The target was a phage protein from Bacillota.

Target sequence: MRIKNKKPYYLKRKTVIEDNEGGKYAGYLEEPIPIKANIAPASGKLQAEIYGERLNYILNMLYDENEVMTEGDGICVYVPKESKPDYKIISIKRYSHLVIELEKLL

Starting minibinder sequence: QSEEELRRQLEALADEALAIARKQGLPDLAMYLYVIYEFAMGENEGFEVPDVKDEVRRILRELEEAAAQ

Predicted starting complex, target first:
Amino acid sequence: MRIKNKKPYYLKRKTVIEDNEGGKYAGYLEEPIPIKANIAPASGKLQAEIYGERLNYILNMLYDENEVMTEGDGICVYVPKESKPDYKIISIKRYSHLVIELEKLL
Amino acid sequence: QSEEELRRQLEALADEALAIARKQGLPDLAMYLYVIYEFAMGENEGFEVPDVKDEVRRILRELEEAAAQ
Repeated sequence: MRIKNKKPYYLKRKTVIEDNEGGKYAGYLEEPIPIKANIAPASGKLQAEIYGERLNYILNMLYDENEVMTEGDGICVYVPKESKPDYKIISIKRYSHLVIELEKLL
Repeated sequence: QSEEELRRQLEALADEALAIARKQGLPDLAMYLYVIYEFAMGENEGFEVPDVKDEVRRILRELEEAAAQ
């Protein structure tokens, strides 16, 4: 089953960042990894049952190429490749292709 | 075969497959079915309707075979 209307996006790998005071927190590698996918707003009854009001911050992503996708990695969807990601991967369903849910980083 | 009829057929198949997947406690499959349906039926044109119809029919067959075991 072929994915139509793919667009270029940029993936950034999740990493651990240490601040100047020795605190550790989740962050992203600066290297942008080019990917092609179809990304669209989540809408619909099943996802609304799961996410409630959070549904406004969820995107669905179709992916069928060779880059490894890992929960927690960032995607630059509406921001340039030089920016911190504006979305993160929160779910990956692995069937004939990947169905991925993205949640906005606030 | 009209586009409207193909879309109506896909809707019926997806509703059946989704209901079975949820009753059998397969939430990952239910999410997959729902999302591929939305990408075929919505404005983002992520799939061709006939292609998703064939995929959903295949999944239904697999669900029926699993239930027979």

Every structure and binding effect described here was predicted by computation, not measured.

## Design 1: R22Y/N44M/E48H

Swapping in R22Y/N44M/E48H left a much weaker predicted binder than the starting design. Originally, R22 in binder helix 1 formed a salt bridge with target E49, while in the binder's loop N44 lay against target A40 and E48 paired with target K4. The variant could not be placed reliably on the target. Losing charge pairs may have mattered, but no substitution could be blamed individually. The starting design remained the running best.

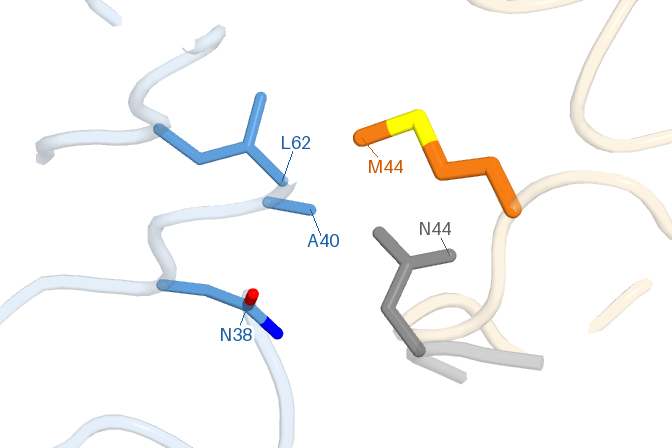
N44M overlaid on the earlier pose, with the old side chain gray, the new one orange and target N38, A40 and L62 blue. Only one of the repeated predictions is pictured each time, with dashes for its possible hydrogen bonds; the discussion ignores those that don't recur across predictions.

## Design 2: R22K

With R22K, predicted binding was about level with the running best. Lysine kept the positive charge but lost the salt bridge to target E49 and only grazed target L46. That bridge therefore seemed to contribute little, as is common for charge pairs that compete with water. The substitution was not kept.

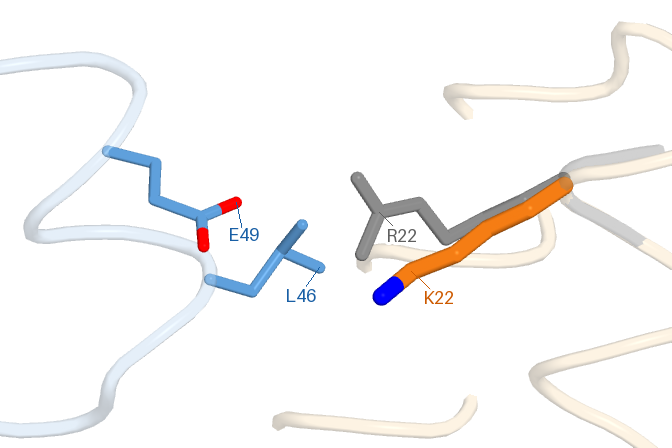
R22K beside target L46 and E49.

## Design 3: A30I

The A30I mutant looked like a large step backward in predicted binding. In binder helix 2, A30 had only brushed target L46, and isoleucine made fuller contact. Elsewhere, however, binder D28 stopped resting against target K93, binder L29 lost its backbone hydrogen bond to target Y95, and binder R22 lost its salt bridge. The bulkier side chain may have shifted the helix, buying a local contact at the expense of the wider fit.

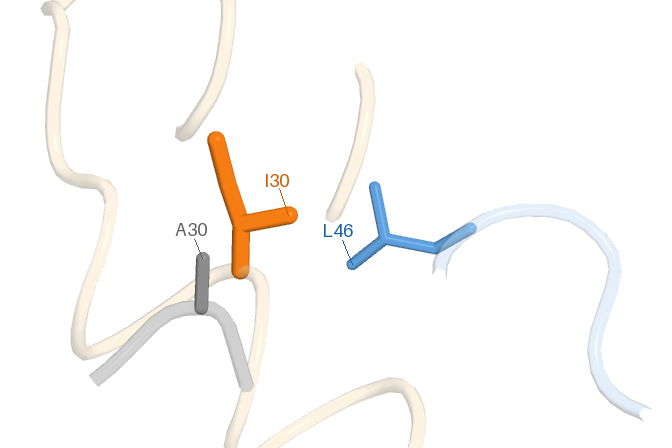
A30I next to target L46.

## Design 4: F47Y

Swapping in F47Y gave a much stronger predicted binder. Phenylalanine in the binder's loop had nestled among target M1, R2, I3, L62 and H97. Tyrosine kept all but R2 and added a hydrogen bond to target H97. Its hydroxyl probably supplied a polar partner for the histidine while the ring still covered the hydrophobic patch. The gain came even though binder M31 lost contact with target E101 and binder E55 lost its hydrogen bond to target S96. This design became the running best.

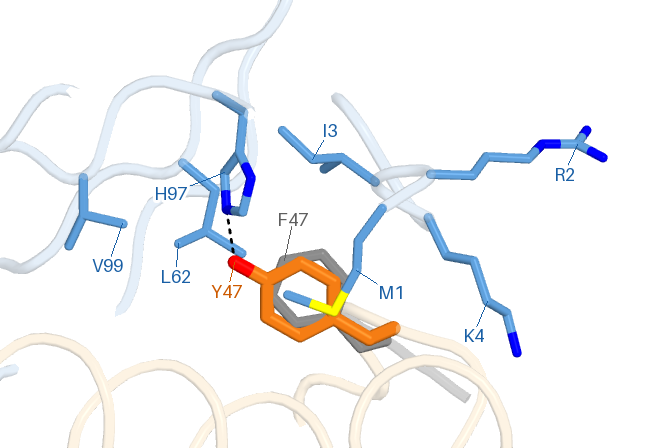
F47Y among target M1, R2, I3, K4, L62, H97 and V99.

## Design 5: V35H/V52W

With V35H/V52W, predicted binding was far looser than for the running best. V35 in binder helix 2 had sat against target N60 and V99, and V52 in binder helix 3 against target M1. No trustworthy bound arrangement emerged for the variant. Replacing compact valines with rings could have crowded either site, and histidine also brought polar atoms needing partners, but the effects could not be separated.

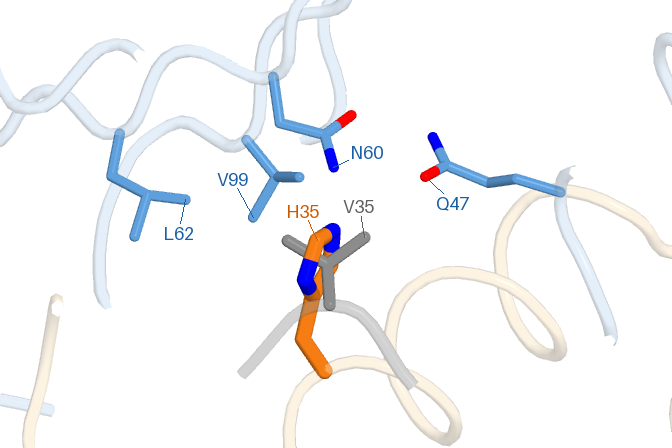
V35H with target Q47, N60, L62 and V99.

## Design 6: F39V

The F39V mutant looked like a major setback in the predictions. From binder helix 2, F39 had spread its ring across target N38, A40, N60 and L62. With valine, the binder had no dependable placement. Valine is hydrophobic too, but much shorter, so this lone substitution suggested that the target's strands needed the reach and broad face of the ring.

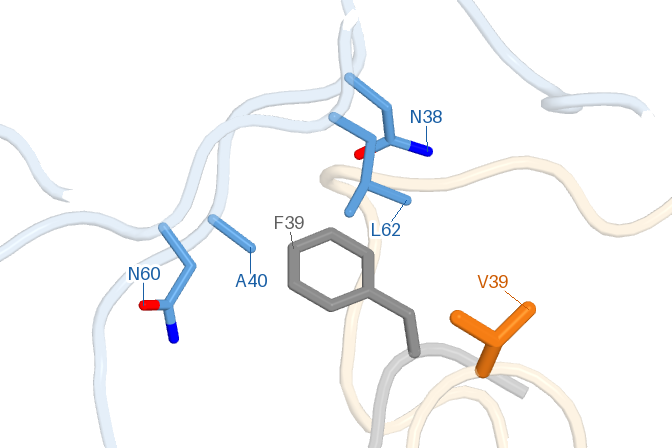
F39V overlaid on the earlier pose, with target N38, A40, N60 and L62.

## Design 7: Y32F/E45Q/E48Q

Introducing Y32F/E45Q/E48Q left a much weaker predicted binder. In binder helix 2, F32 kept tyrosine's contacts with target Y95 and V99 but not H97. In the binder's loop, Q45 preserved the backbone hydrogen bond to target N5, while neutral Q48 still touched target K4 without the salt bridge. Binder M31 and D51 also lost contact with target K93 and M1, respectively. The missing hydroxyl and the lost charge pair were both plausible causes, but neither was tested alone.

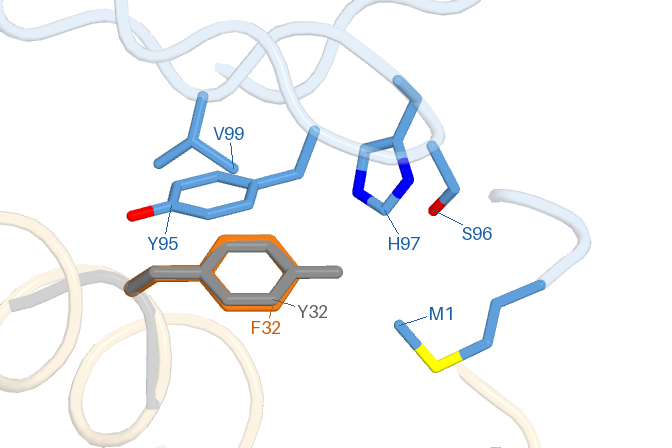
Y32F near target M1, Y95, S96, H97 and V99.

## Design 8: M31S/E48I/E55I

The M31S/E48I/E55I variant was predicted to bind far more loosely than the running best. M31 in binder helix 2 had reached target L46, Q47, I50 and K93, binder E48 had paired with target K4, and E55 in binder helix 3 had leaned on target M1. The variant's position was too uncertain for new contacts to be read. Serine lacks methionine's reach and isoleucine cannot form a salt bridge, so several losses may have added up.

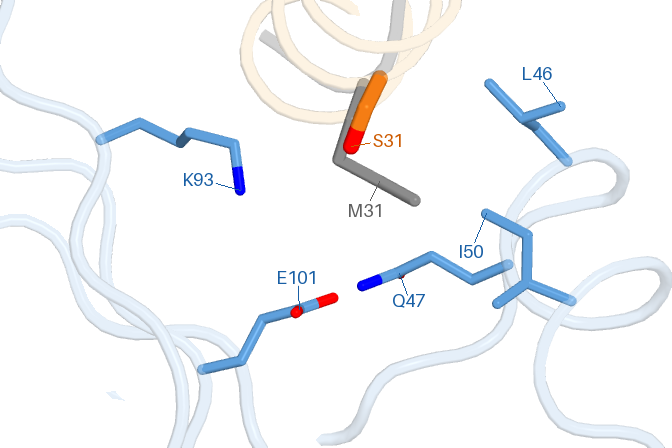
M31S with target L46, Q47, I50, K93 and E101.

## Design 9: V35Y

The V35Y mutant looked like a large step backward in modelled binding. Tyrosine retained valine's contacts with target N60 and V99 and added hydrogen bonds to target Q47 and N60. Yet binder R22, I36 and F39 lost contact with target L46, M1 and N38, respectively. The ring was probably too large to fit without disturbing the surrounding interface, a cost that the new hydrogen bonds apparently could not repay.

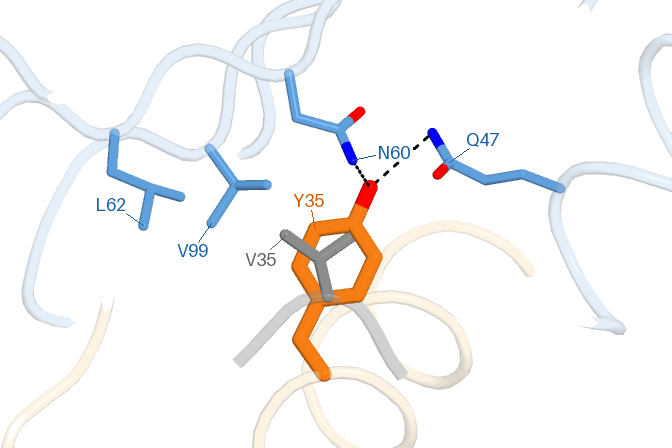
V35Y among target Q47, N60, L62 and V99.

## Design 10: E48D

Swapping in E48D left a binder predicted to be about equally good. Like glutamate, aspartate at this loop position lay against target K4 and formed a salt bridge with it. The flexible lysine could presumably accommodate either length of acidic side chain. The running best kept E48.

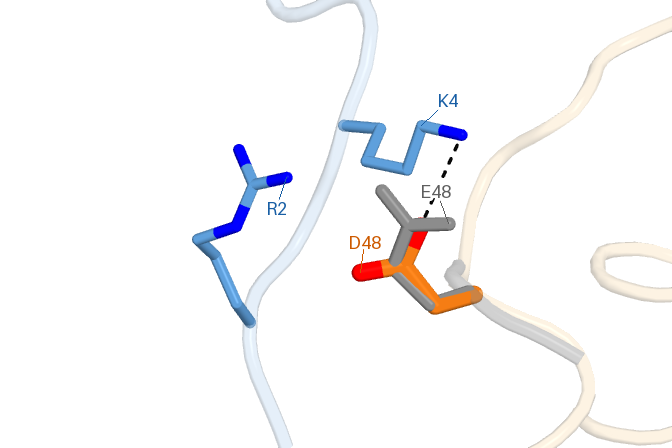
E48D beside target R2 and K4.

## Design 11: A30R/Y47F

With A30R/Y47F, computed binding was far looser than for the running best. Binder R30 traded alanine's glancing contact with target L46 for a similarly faint one with target E49, forming no salt bridge. Returning binder position 47 to phenylalanine removed the hydrogen bond to target H97. Given design 4, that reversal probably explained much of the decline, although arginine may have contributed, since binder M31 and Y34 lost contact with target K93 and G44, respectively.

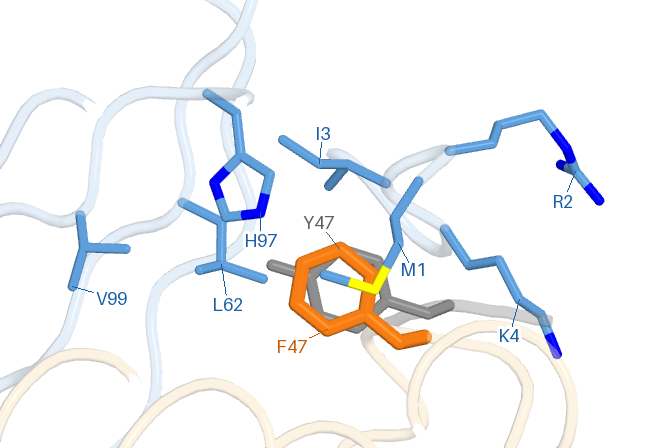
Y47F with target M1, R2, I3, K4, L62, H97 and V99.

## Design 12: G46I

The G46I mutant looked much worse in predicted binding. Glycine in the binder's loop had made a backbone-to-backbone hydrogen bond with target K4. Isoleucine kept it and also touched target N38, while binder Y32 and E55 gained hydrogen bonds to target S96. However, binder V35 lost target N60, and binder R22 lost target L46 and E49. A branched side chain may have strained the loop or tilted the binder, since glycine allows close approaches and backbone angles that isoleucine does not.

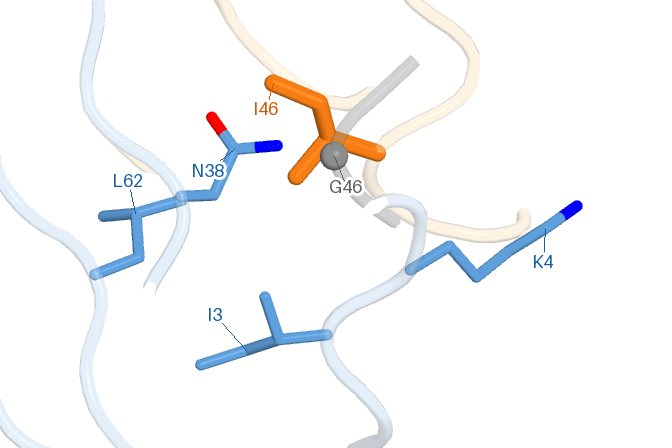
G46I near target I3, K4, N38 and L62.

## Design 13: L29V/Y47F

Introducing L29V/Y47F gave a much weaker predicted binder. L29 in binder helix 2 had rested against target Y95 and made a backbone hydrogen bond to it, whereas the shorter valine held no lasting contact. Binder F47 again lacked the hydrogen bond to target H97. Both substitutions thus removed interactions with the same target loop, though the cost of L29V alone remained unknown.

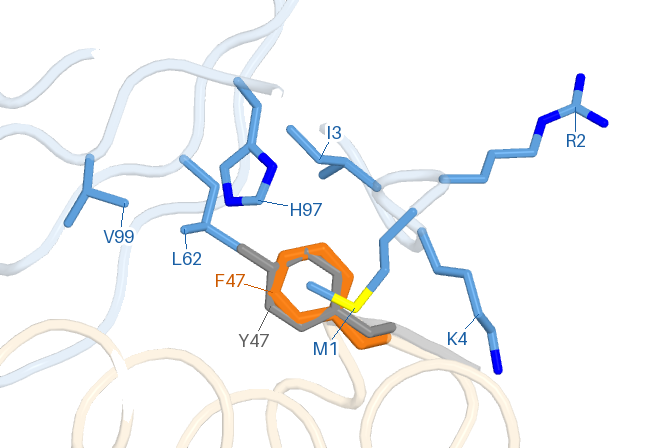
Y47F among target M1, R2, I3, K4, L62, H97 and V99.

## Design 14: P27L/Y47F/E55D

The P27L/Y47F/E55D variant was expected to bind far more loosely than the running best. P27 in binder helix 2 had made no persistent target contact, and leucine only skimmed target L46. Binder D55 touched target M1 just as glutamate had. The hydrogen bond to target H97, lost with Y47F, was the likeliest explanation, although replacing a rigid proline could also have altered the helix.

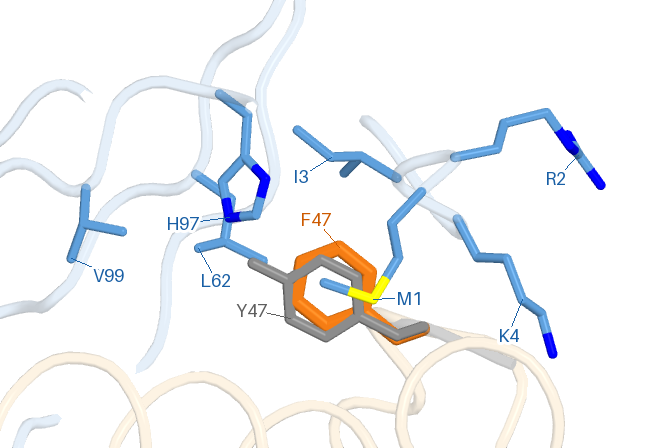
Y47F shown with target M1, R2, I3, K4, L62, H97 and V99.

## Design 15: V35I/N44A

The V35I/N44A mutant looked like an improvement in predicted binding. Binder I35 kept valine's contacts with target N60 and V99 and extended to target E101, suggesting room for an extra carbon where tyrosine had seemed too large. In the running best, binder N44 had touched target A40 and made hydrogen bonds to target N5 and N38. Alanine made only a backbone hydrogen bond to target N38. Either substitution could have supplied the gain, and both were carried into the new running best.

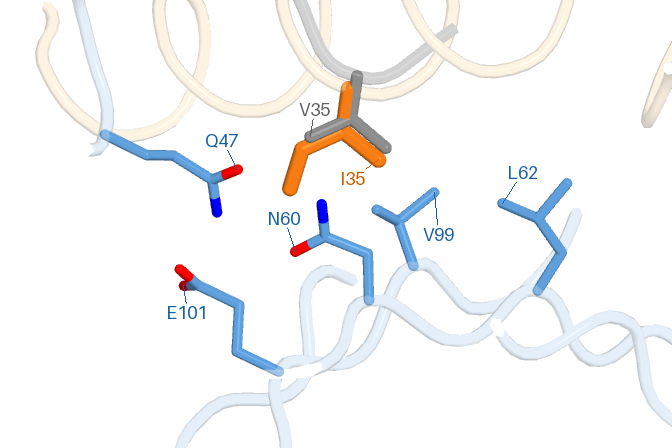
V35I with target Q47, N60, L62, V99 and E101.

## Design 16: E45G

Swapping in E45G left predicted binding essentially unchanged. This binder loop residue bonded to target N5 through the backbone, which glycine could do as well, so the glutamate side chain appeared dispensable. Neighbouring binder A44 gained a backbone hydrogen bond to target N5 without evident benefit. The running best stayed as it was.

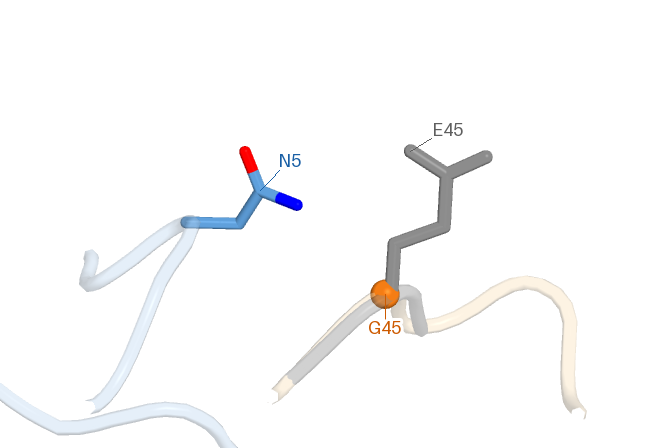
E45G next to target N5.

## Design 17: L6R/Y47F

With L6R/Y47F, predicted binding was looser than for the running best. Position 6 in binder helix 1 made no sustained target contact as either leucine or arginine. Binder F47 picked up target R2 and I3 but gave up the hydrogen bond to target H97. That loss was again the probable cause, though an effect of L6R on the binder's own fold could not be excluded.

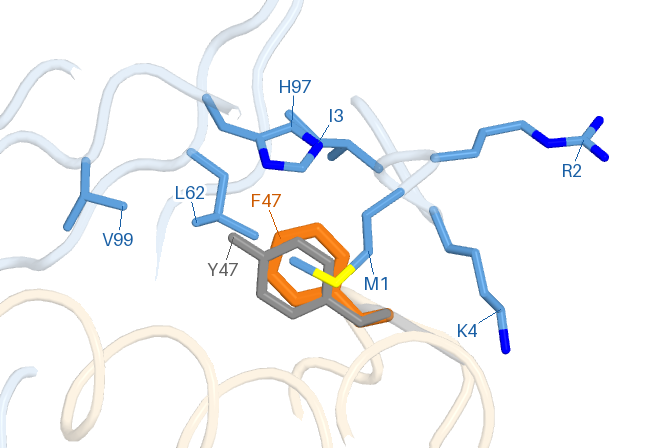
Y47F beside target M1, R2, I3, K4, L62, H97 and V99.

## Design 18: Y34H/E45G/E64K

The Y34H/E45G/E64K mutant looked like a step forward in predicted binding. In binder helix 2, H34 kept tyrosine's contacts with target G44, L46 and Q47 and its hydrogen bond to the backbone of target S43, but lost that to target K45. Binder G45 still bonded to target N5, and position 64 in binder helix 3 had no stable target contact before or after. Binder F39 gained contact with target M61, and binder A44 a backbone bond to target N5.

These contacts did not clearly explain the gain. E45G alone had been neutral, which pointed toward Y34H, E64K or the combination. All three substitutions were kept.

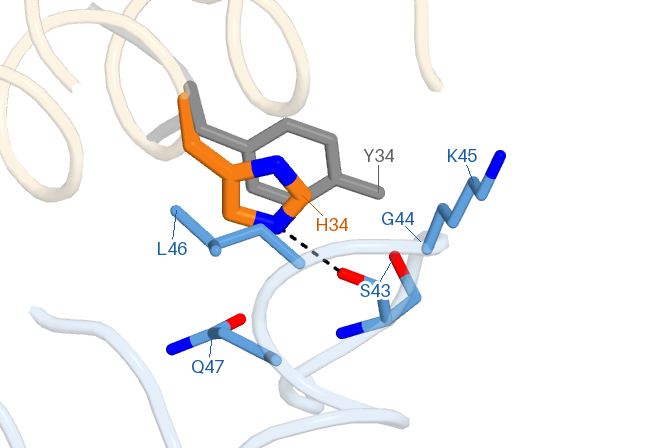
Y34H with target S43, G44, K45, L46 and Q47.

## What the predictions favored

Design 18 was the best overall. It carried Y34H/V35I/N44A/E45G/F47Y/E64K and was predicted to bind far better than the start, with a confidently modelled interface.

Final sequence: QSEEELRRQLEALADEALAIARKQGLPDLAMYLHIIYEFAMGEAGGYEVPDVKDEVRRILRELKEAAAQ

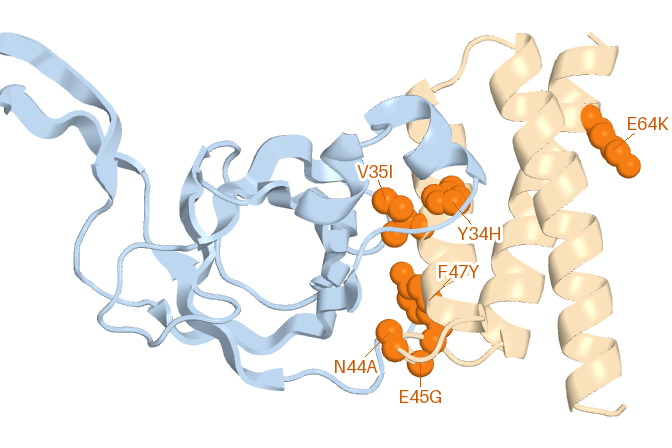
The final complex, with the target pale blue, the binder pale orange and side chains that differ from the start as orange spheres.

The predictions favored an interface carried by binder helix 2 and the following loop. The clearest preferences were for tyrosine at binder position 47, covering target M1 and L62 while hydrogen bonding to target H97, and for a broad hydrophobic ring at 39, lying across the target's strands. Binder position 35 suited a compact, branched hydrophobic residue against target N60 and V99. Binder L29, M31, Y32 and H34 extended this surface, although none was varied alone.

In the binder's loop, the predictions favored glycine at 46 and accepted either acidic residue at 48, opposite target K4. Small residues sufficed at 44 and 45, which bonded through the backbone. The changes to avoid in the binder were removing the hydroxyl at 47, shrinking 39 to valine, placing a large ring at 35, and adding bulk at 30 or 46, even when that bulk made new local contacts.